Fitting a nanobody to a cupin domain

A surface that mixes carboxylates, aromatic rings and exposed backbone poses a chemical problem: a binder must cover the nonpolar parts without leaving buried polar groups short of partners. The surface here belongs to an (S)-ureidoglycine aminohydrolase cupin domain-containing protein, and the binder is a nanobody. All structures and changes in binding described here are predicted, and none has been measured.

Target: MSDRLIRFDKAAMEPETGAPDKAKVRSGRPTQKTWNFEDDGNGLFAGIWESSAGEWDVEYTEWEFFHILEGVSVLTEEGGEPVKLTAGDSFVIRPGFKGRWRVVEPTKKHYVVKV

Starting nanobody: QVQLQESGGGLVQAGGSLRLSCAASRSLSRILSMNWYRQPPGMQRELVATISSSGSTDYADSVKGRFTISRDRARNTVYLQMNSLKPEDTGVYYCNAATLFSPGSDYKDYWGQGTQVTVSS

Computed backbone of the complex, before any changes:
């Protein structure tokens, strides 16, 4: 396999599992899995993320592109209106975003993150 | 389960040198920084040196010019070269890895068990 072309193959790696920091959880018991396929050694990451239902606070210091593969989530910036996220939706979150991520139906996404 | 393991500590006379190593039990993904902390006797743990994912380094004022942090990505190992050691450098030295665990800056820290460094006058 070429190290310049990387397939996102979940079956080829074990996910990192966990949950949001307990102090940030507003409701539910969200559990998460991440398969990270890209790491350029300079803060660029890309992969697949999944979460079960729950709601937690987020505060972004990183840049993130994401594309929703499955499920229903709602993303709400402080002082702003809720934004529904469903399969096929794509977004960029820029550093400084502070708000909440609520998973209504188990959600899966592709992500690209730059720190 | 990732475990960090420090080595290279020991007893050394003032003015001497030690090289600490910290190895991860397996590769860590989404590493933001690798760090060395120390806990002097009867004091709180303090940051000594950091190396970012890009290779940028930073140091506590008390060790600048004497200590050097470096990273070997191939061996999943971070080093702390400690030169011109002083009795006040005595303490337990801990390795730390900060990783991006969940979107929204939900970081996860991994800690080693520590290695004793004792600098005699």
């Amino acid at each position: 396999m070429s190290d310049r072309l990387i397939r996102f193959d979940k079956a080829a790696m074990e996910p990192e599992t966990g949950a949001p920091d307990k102090a940030k959880v507003r409701s539910g018991r969200p559990t998460q899995k991440t398969w990270n396929f890209e790491d350029d050694g300079n803060g660029l990451f890309a992969g697949i993320w999944e979460s079960s239902a729950g709601e937690w606070d987020v505060e972004y210091t990183e840049w993130e592109f994401f594309h929703i593969l499955e499920g229903v989530s709602v993303l709400t910036e402080e002082g702003g209106e809720p934004v529904k996220l469903t399969a096929g939706d794509s977004f960029v979150i820029r550093p400084g975003f502070k708000g909440r991520w609520r998973v209504v139906e188990p959600t899966k996404k592709h992500y690209v993150v730059k720190v | 389960q990732v475990q960090l393991q420090e080595s290279g500590g020991g007893l050394v006379q003032a003015g001497g040198s030690l090289r600490l190593s910290c190895a991860a039990s397996r590769s860590l993904s989404r590493i933001l920084s690798m760090n060395w902390y120390r806990q002097p006797p009867g004091m709180q743990r303090e940051l000594v040196a950091t190396i970012s994912s890009s290779g940028s380094t930073d140091y506590a004022d008390s060790v600048k010019g004497r200590f050097t942090i470096s990273r070997d990505r191939a061996r999943n190992t971070v080093y702390l070269q400690m030169n011109s050691l002083k009795p006040e450098d005595t303490g337990v030295y801990y390795c730390n890895a900060a990783t991006l665990f969940s979107p929204g800056s939900d970081y996860k820290d991994y800690w080693g068990q520590g290695t004793q460094v004792t600098v005699s006058s």

Numbering runs sequentially along each chain and follows no antibody scheme. Every edit is in the nanobody, and the residues it contacts are the target's. Each mutant is compared with the parent, the best design up to that point.

Problem: In CDR3, Pro103 rests against target Trp49, while Lys108 has no lasting partner. What does p.Pro103Thr/p.Lys108Arg do?

Solution: It is predicted to stabilize the complex and becomes the parent. Thr103 meets Glu64 and Tyr111 and hydrogen-bonds to Lys109, while Arg108 bonds to the Ala19 backbone. Either new polar link could explain the gain.

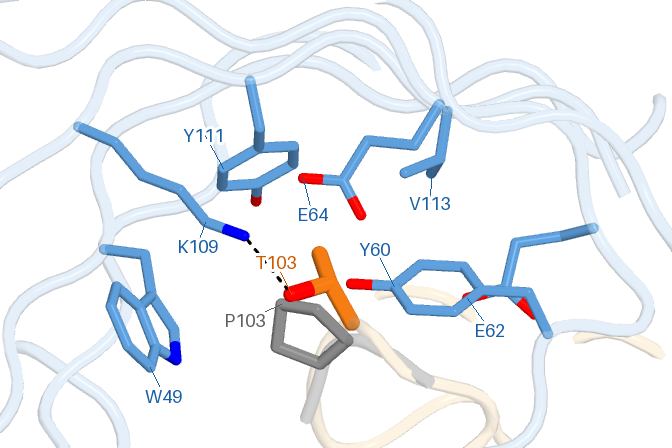
The p.Pro103Thr edit near target Trp49, Glu64, Lys109 and Tyr111, with old side chains gray, new ones orange and target residues blue. Dashes in these pictures mark polar contacts in a single prediction; some don't hold up in repeat predictions, and the text doesn't count them.

Problem: Ser54 in CDR2 shares a backbone hydrogen bond with target Gly41. How does p.Ser54Asn fare?

Solution: The modelled interaction is essentially unchanged, and the parent stays. Asn54 keeps that bond, which needs no particular side chain, and adds some contact with Gly41.

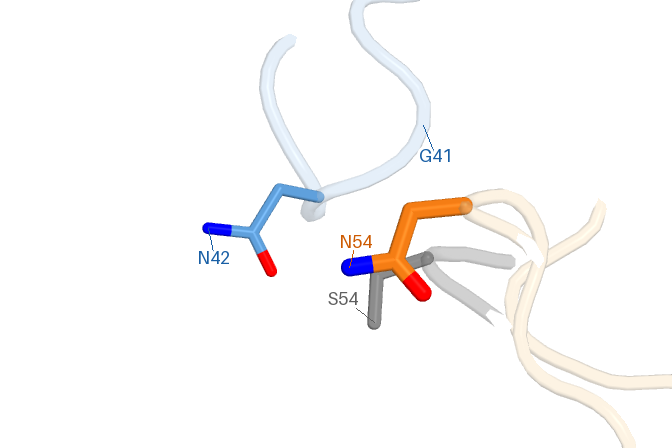
The p.Ser54Asn edit beside target Gly41 and Asn42.

Problem: Ile31 in CDR1 only grazes target Asp39 and Phe45. What follows from p.Ile31Leu?

Solution: The prediction hardly moves, so Ile31 remains. Leucine makes the same faint contacts, probably too marginal for branching to matter.

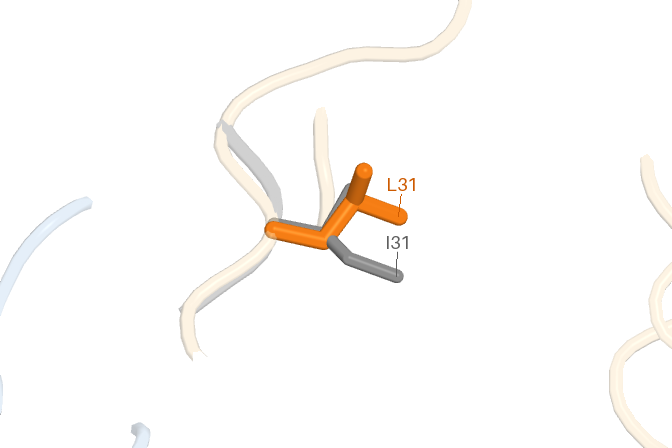
The p.Ile31Leu edit, with no target residue close enough to draw.

Problem: In CDR1, Ser29 hydrogen-bonds to target Glu16. Arg30 forms a salt bridge with Glu16, bonds to Tyr111 and lies against Thr34, Asn36 and Phe45. What about p.Ser29Asn/p.Arg30Val?

Solution: The modelled interface deteriorates severely, and the mutant is dropped. No reliable binding arrangement emerges. Valine lacks arginine's reach and charge, a plausible cause, but neither edit is tested alone.

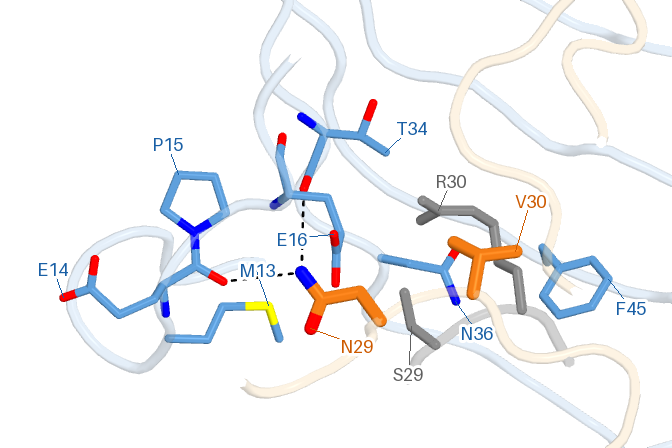
The p.Ser29Asn/p.Arg30Val edits near target Glu16, Thr34, Asn36 and Phe45.

Problem: Ser29 bonds to target Glu16, CDR2's Ser53 to the Gly41 backbone, and CDR3's Ser102 and Tyr107 to Trp49 and Thr61/Glu62, respectively. What does p.Ser29Tyr/p.Ser53Tyr/p.Ser102Gly/p.Tyr107Arg do?

Solution: The modelled interaction gets stronger, and all four edits carry forward. Tyr29 spreads over Met13, Pro15, Glu16 and Asn36 and bonds to the Glu14 backbone. Tyr53 covers Asn42, Gly43 and Val115, Gly102 makes little contact, and Arg107 keeps the Thr61 bond. Nanobody Arg30 loses its salt bridge, while framework Arg73 gains one with target Asp39. The broad rings may drive the gain, though this mutant cannot apportion credit.

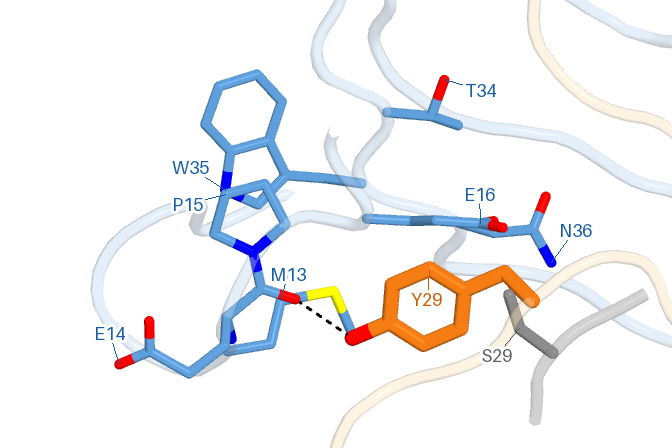
The p.Ser29Tyr edit beside target Met13, Glu14, Pro15, Glu16 and Asn36.

Problem: Ser54 now only brushes target Gly41 and Asn42. How does p.Ser54Asn fare in this parent?

Solution: Here it is expected to help, and it is kept. Asn54 remains peripheral, although nanobody Leu32 gains contact with target Val115. The effect may be indirect, and it appears to depend on the surrounding sequence.

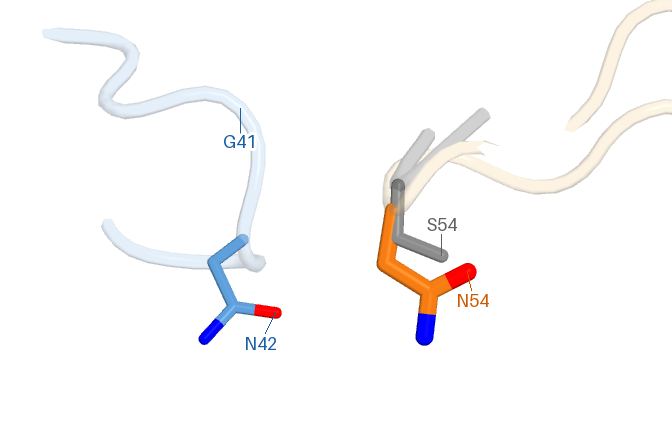
The p.Ser54Asn edit near target Gly41 and Asn42.

Problem: Thr99 in CDR3 skims target Glu16. What comes of p.Thr99Ser?

Solution: Predicted binding stays about level, and the parent stands. Ser99 has no persistent contact, suggesting that threonine's methyl group contributes little.

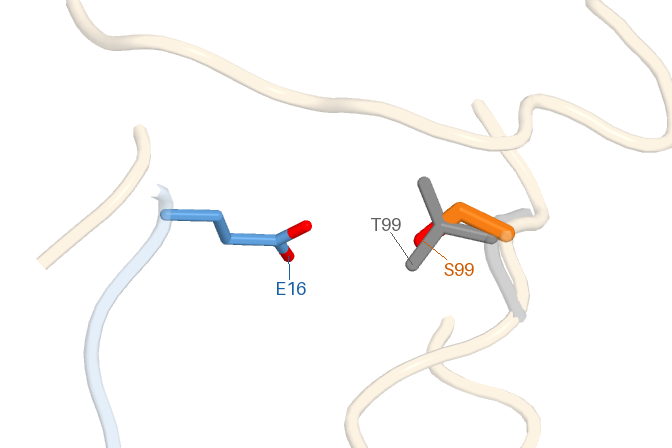
The p.Thr99Ser edit near target Glu16.

Problem: In CDR3, Phe101 lies along target Glu16 to Ala19. Ser105 touches Tyr60 and hydrogen-bonds to Glu62 and the backbone of Glu59 and Thr61. What does p.Phe101Leu/p.Ser105Trp do?

Solution: It is predicted to destabilize the complex and is set aside. Leu101 reaches only Glu16 and Gly18. Trp105 leans on Thr61 and makes a backbone bond with Glu59, but lacks serine's hydroxyl. Either loss could matter.

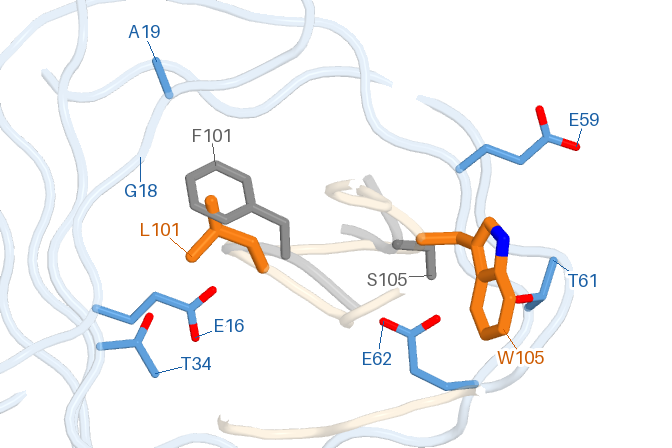
The p.Phe101Leu/p.Ser105Trp edits near target Glu16, Gly18, Glu59, Thr61 and Glu62.

Problem: With Phe101 spanning that same target stretch, what does p.Phe101Leu do alone?

Solution: The modelled interaction gets weaker, so Phe101 stays. Leucine again misses Thr17 and Ala19, and nanobody Arg107 loses its bond to target Thr61. A flat ring probably covers this exposed strand better.

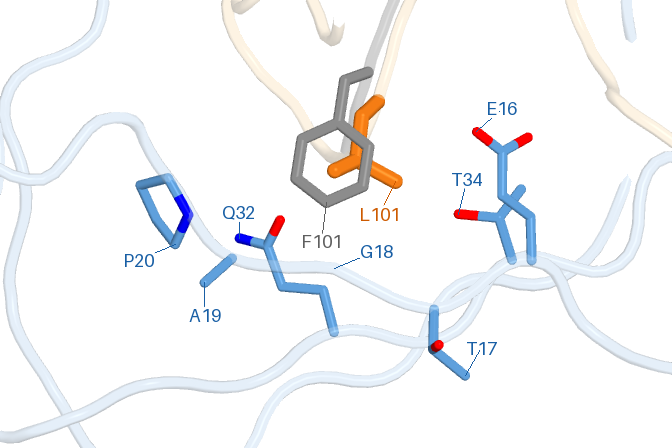
The p.Phe101Leu edit beside target Glu16, Thr17, Gly18 and Ala19.

Problem: Tyr53 covers target Asn42, Gly43 and Val115. What follows from p.Tyr53Ser?

Solution: The edit is expected to hurt and is not kept. Serine scarcely reaches those residues. This reversion isolates Tyr53 and suggests that its coverage is useful.

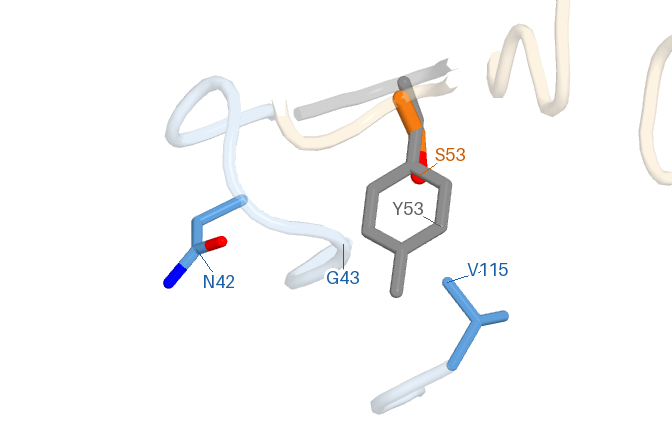
The p.Tyr53Ser edit near target Asn42, Gly43 and Val115.

Problem: CDR1's Ser27 grazes target Glu14 to Glu16, while Tyr29 covers much of that stretch. Asn54 brushes Gly41 and Asn42, and Arg108 bonds to the Ala19 backbone. What about p.Ser27Glu/p.Tyr29Asp/p.Asn54Phe/p.Arg108Pro?

Solution: The mutant is predicted to destabilize the complex greatly and is discarded. The nanobody shifts, Glu27 finds no partner, and Asp29 sits near Glu16, as does nanobody Asp109 near target Asp21. Phe54 meets Asn42 and Val115, and Pro108 meets Gly18 and Ala19. Repulsion and the lost ring plausibly outweigh these contacts.

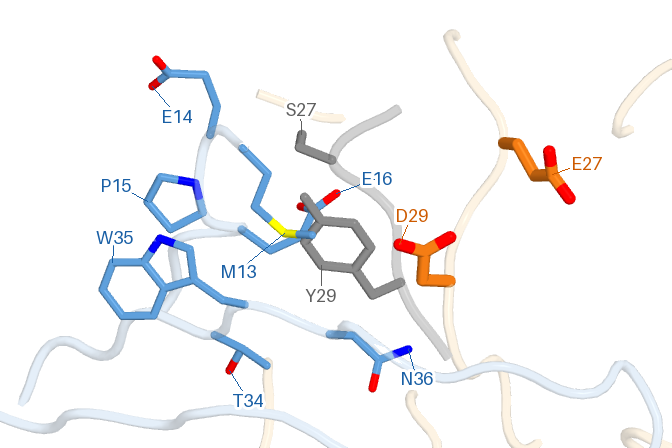
The p.Ser27Glu/p.Tyr29Asp edits near target Glu14, Pro15 and Glu16.

Problem: Thr103 touches target Trp49 and Trp101 and hydrogen-bonds to Tyr60 and Lys109. What does p.Thr103Phe do?

Solution: The modelled interface deteriorates, and Thr103 remains. Phenylalanine contacts Trp49, Tyr60, Glu64, Lys109, Tyr111 and Val113, but its ring cannot replace the hydrogen bonds. Covering charged groups without partnering them is probably costly.

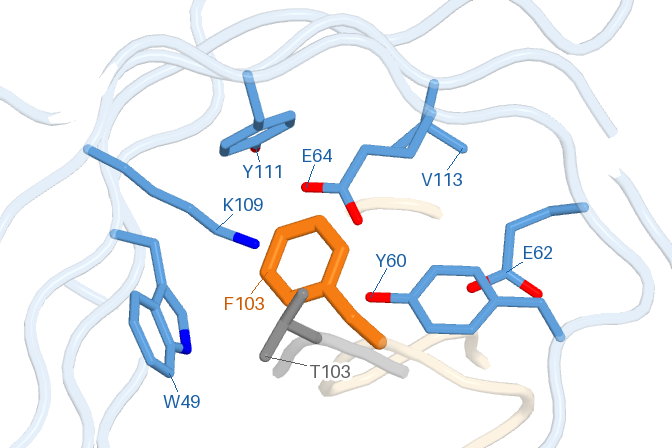
The p.Thr103Phe edit among target Trp49, Tyr60, Glu64, Lys109 and Tyr111.

Problem: Tyr53 rests on target Asn42, Gly43 and Val115. How does p.Tyr53Asn fare?

Solution: A weaker interaction is predicted, so the parent stays. Asn53 touches Gly41 and bonds to Asp39 and the Asn42 backbone, but leaves Val115. Exposed hydrogen bonds compete with water and may not repay the lost coverage.

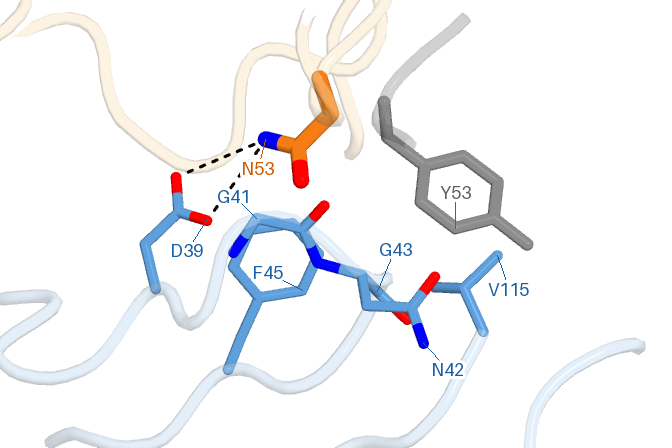
The p.Tyr53Asn edit near target Asp39, Gly41, Asn42 and Val115.

Problem: Leu28 in CDR1 makes only glancing contact with target Glu16. What comes of p.Leu28Ile?

Solution: The modelled interface improves, and this mutant becomes the parent. Ile28 is just as peripheral, so the contacts do not explain the gain.

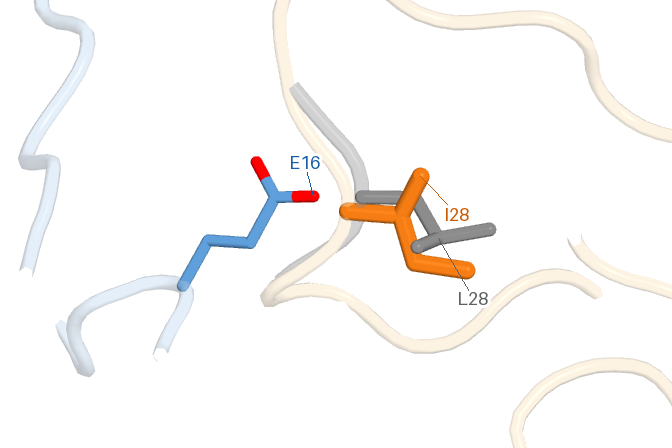
The p.Leu28Ile edit near target Glu16.

Problem: Ser27 touches target Glu14, and Leu100 in CDR3 rests against Glu62. What does p.Ser27Leu/p.Leu100Phe do?

Solution: It is expected to hurt badly and is dropped. Phe100 adds Val113, but Leu27 has no lasting contact, and nanobody Tyr29 slips off target Pro15 and Thr34. The added bulk may displace neighbors, though either edit could be responsible.

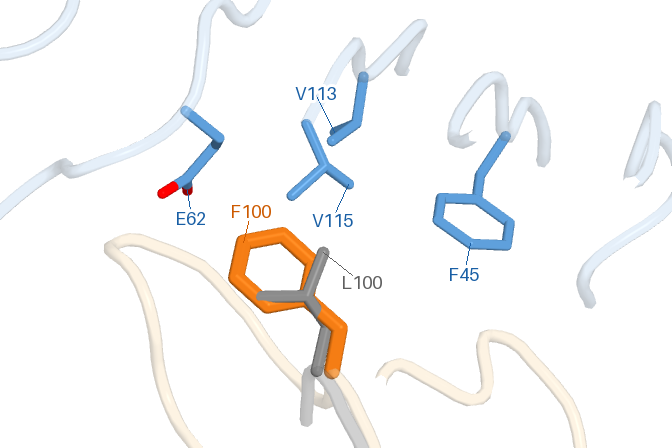
The p.Leu100Phe edit near target Phe45, Glu62, Val113 and Val115.

Problem: Leu32 in CDR1 meets target Val115. What follows from p.Leu32Val?

Solution: The modelled interaction weakens, so Leu32 stays. Valine seems too short to maintain contact, and CDR3 also loses hydrogen bonds to target Thr61 and Glu62.

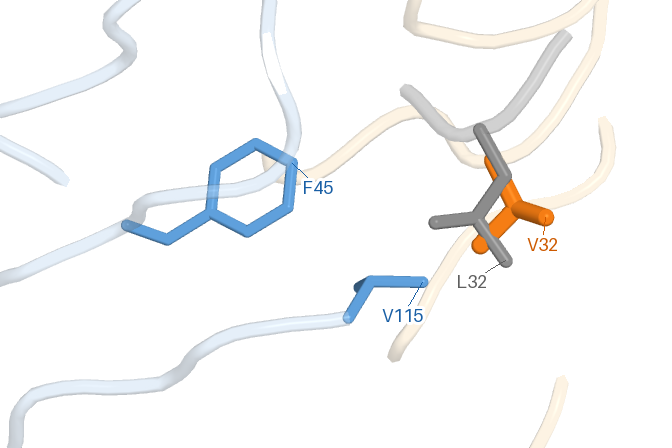
The p.Leu32Val edit near target Phe45 and Val115.

Problem: Asn54 sits lightly beside target Gly41 and Asn42. What about p.Asn54Tyr?

Solution: This edit is predicted to destabilize the complex and is not adopted. The ring adds no firm contact, while nanobody Asp106 loses a salt bridge with target Lys24. Local contacts do not explain that distant change.

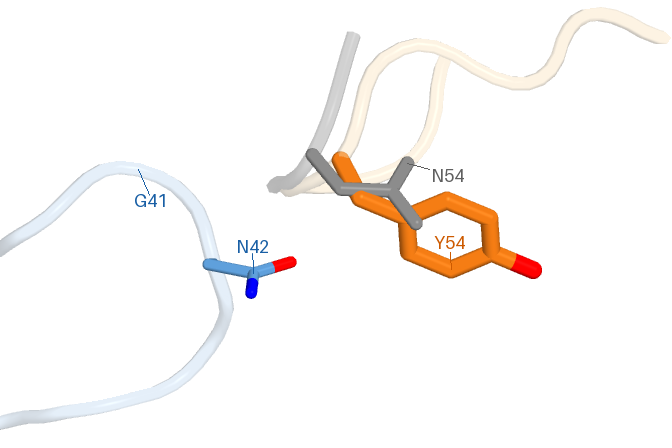
The p.Asn54Tyr edit beside target Gly41 and Asn42.

Problem: Leu100 touches target Glu62, and Ser105 hydrogen-bonds to Glu59, Thr61 and Glu62. How does p.Leu100Trp/p.Ser105Trp fare?

Solution: The modelled interaction gets much weaker, and the parent stands. Trp100 reaches Phe45, Tyr111 and Val113 and bonds to Glu62, but Trp105 loses serine's network, and nanobody Tyr29 lets go of target Glu14 and Pro15. Together the indoles probably disrupt the fit.

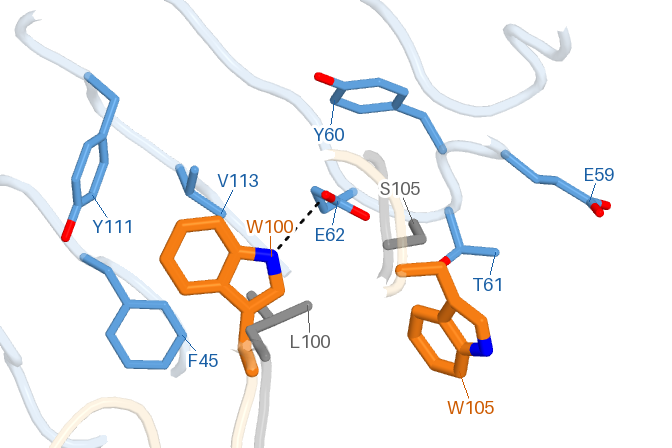
The p.Leu100Trp/p.Ser105Trp edits near target Phe45, Glu59, Thr61, Glu62 and Tyr111.

Problem: In CDR3, Thr99 skims target Glu16, Phe101 covers Glu16 to Ala19 and Gln32, Gly104 bonds through its backbone to Glu59 and Tyr60, and Tyr110 bonds to Glu16. What does p.Thr99Asn/p.Phe101Pro/p.Gly104His/p.Tyr110Lys do?

Solution: The modelled interface deteriorates sharply, and the mutant is discarded. Its placement is too uncertain to assign contacts. Adding proline and removing glycine may distort the loop, but no single edit can be blamed.

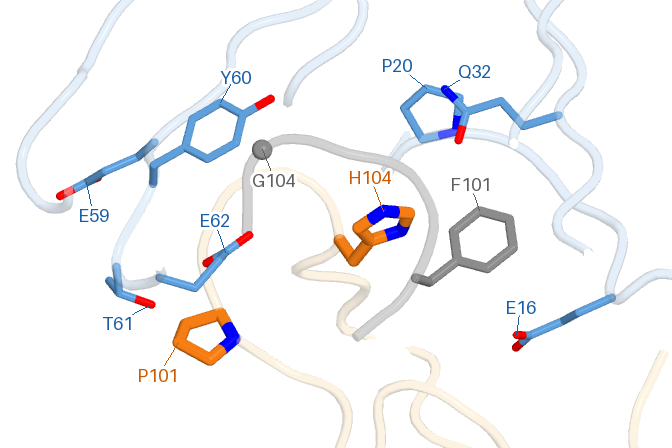
The p.Phe101Pro/p.Gly104His edits, overlaid on the parent's pose, near target Glu16, Gln32, Glu59 and Tyr60.

The best design overall is the parent that gained Ile28. It carries p.Leu28Ile/p.Ser29Tyr/p.Ser53Tyr/p.Ser54Asn/p.Ser102Gly/p.Pro103Thr/p.Tyr107Arg/p.Lys108Arg and is predicted to form a far more stable complex than the starting nanobody, with a confidently modelled interface.

Final nanobody: QVQLQESGGGLVQAGGSLRLSCAASRSIYRILSMNWYRQPPGMQRELVATISYNGSTDYADSVKGRFTISRDRARNTVYLQMNSLKPEDTGVYYCNAATLFGTGSDRRDYWGQGTQVTVSS

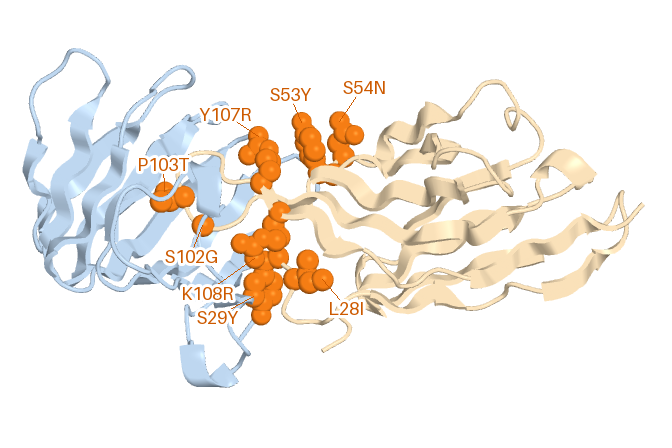
The final complex, with the target pale blue, the nanobody pale orange and side chains that differ from the start as orange spheres.

The predictions favor aromatic rings at nanobody positions 101, along target Glu16 to Ala19, and 53, over target Asn42 to Gly43 and Val115. Tyr29 similarly covers target Glu14 to Glu16, though it is never tested alone. They favor a small hydrogen-bonding side chain at 103, facing target Tyr60, Glu64 and Lys109, and leucine's reach at 32. Ile28 and Asn54 are also preferred, for unclear reasons.

With less direct evidence, they favor keeping nanobody Gly104 and Ser105 against target Glu59 to Glu62, Arg30 against target Phe45 and Tyr111, and Arg108 beside the target's Ala19 backbone. They disfavor shortening residues 32, 53 or 101 and placing a ring at 103 or 54. Combinations that put acids near target Glu16 or bulk at nanobody positions 100 and 105 are also best avoided.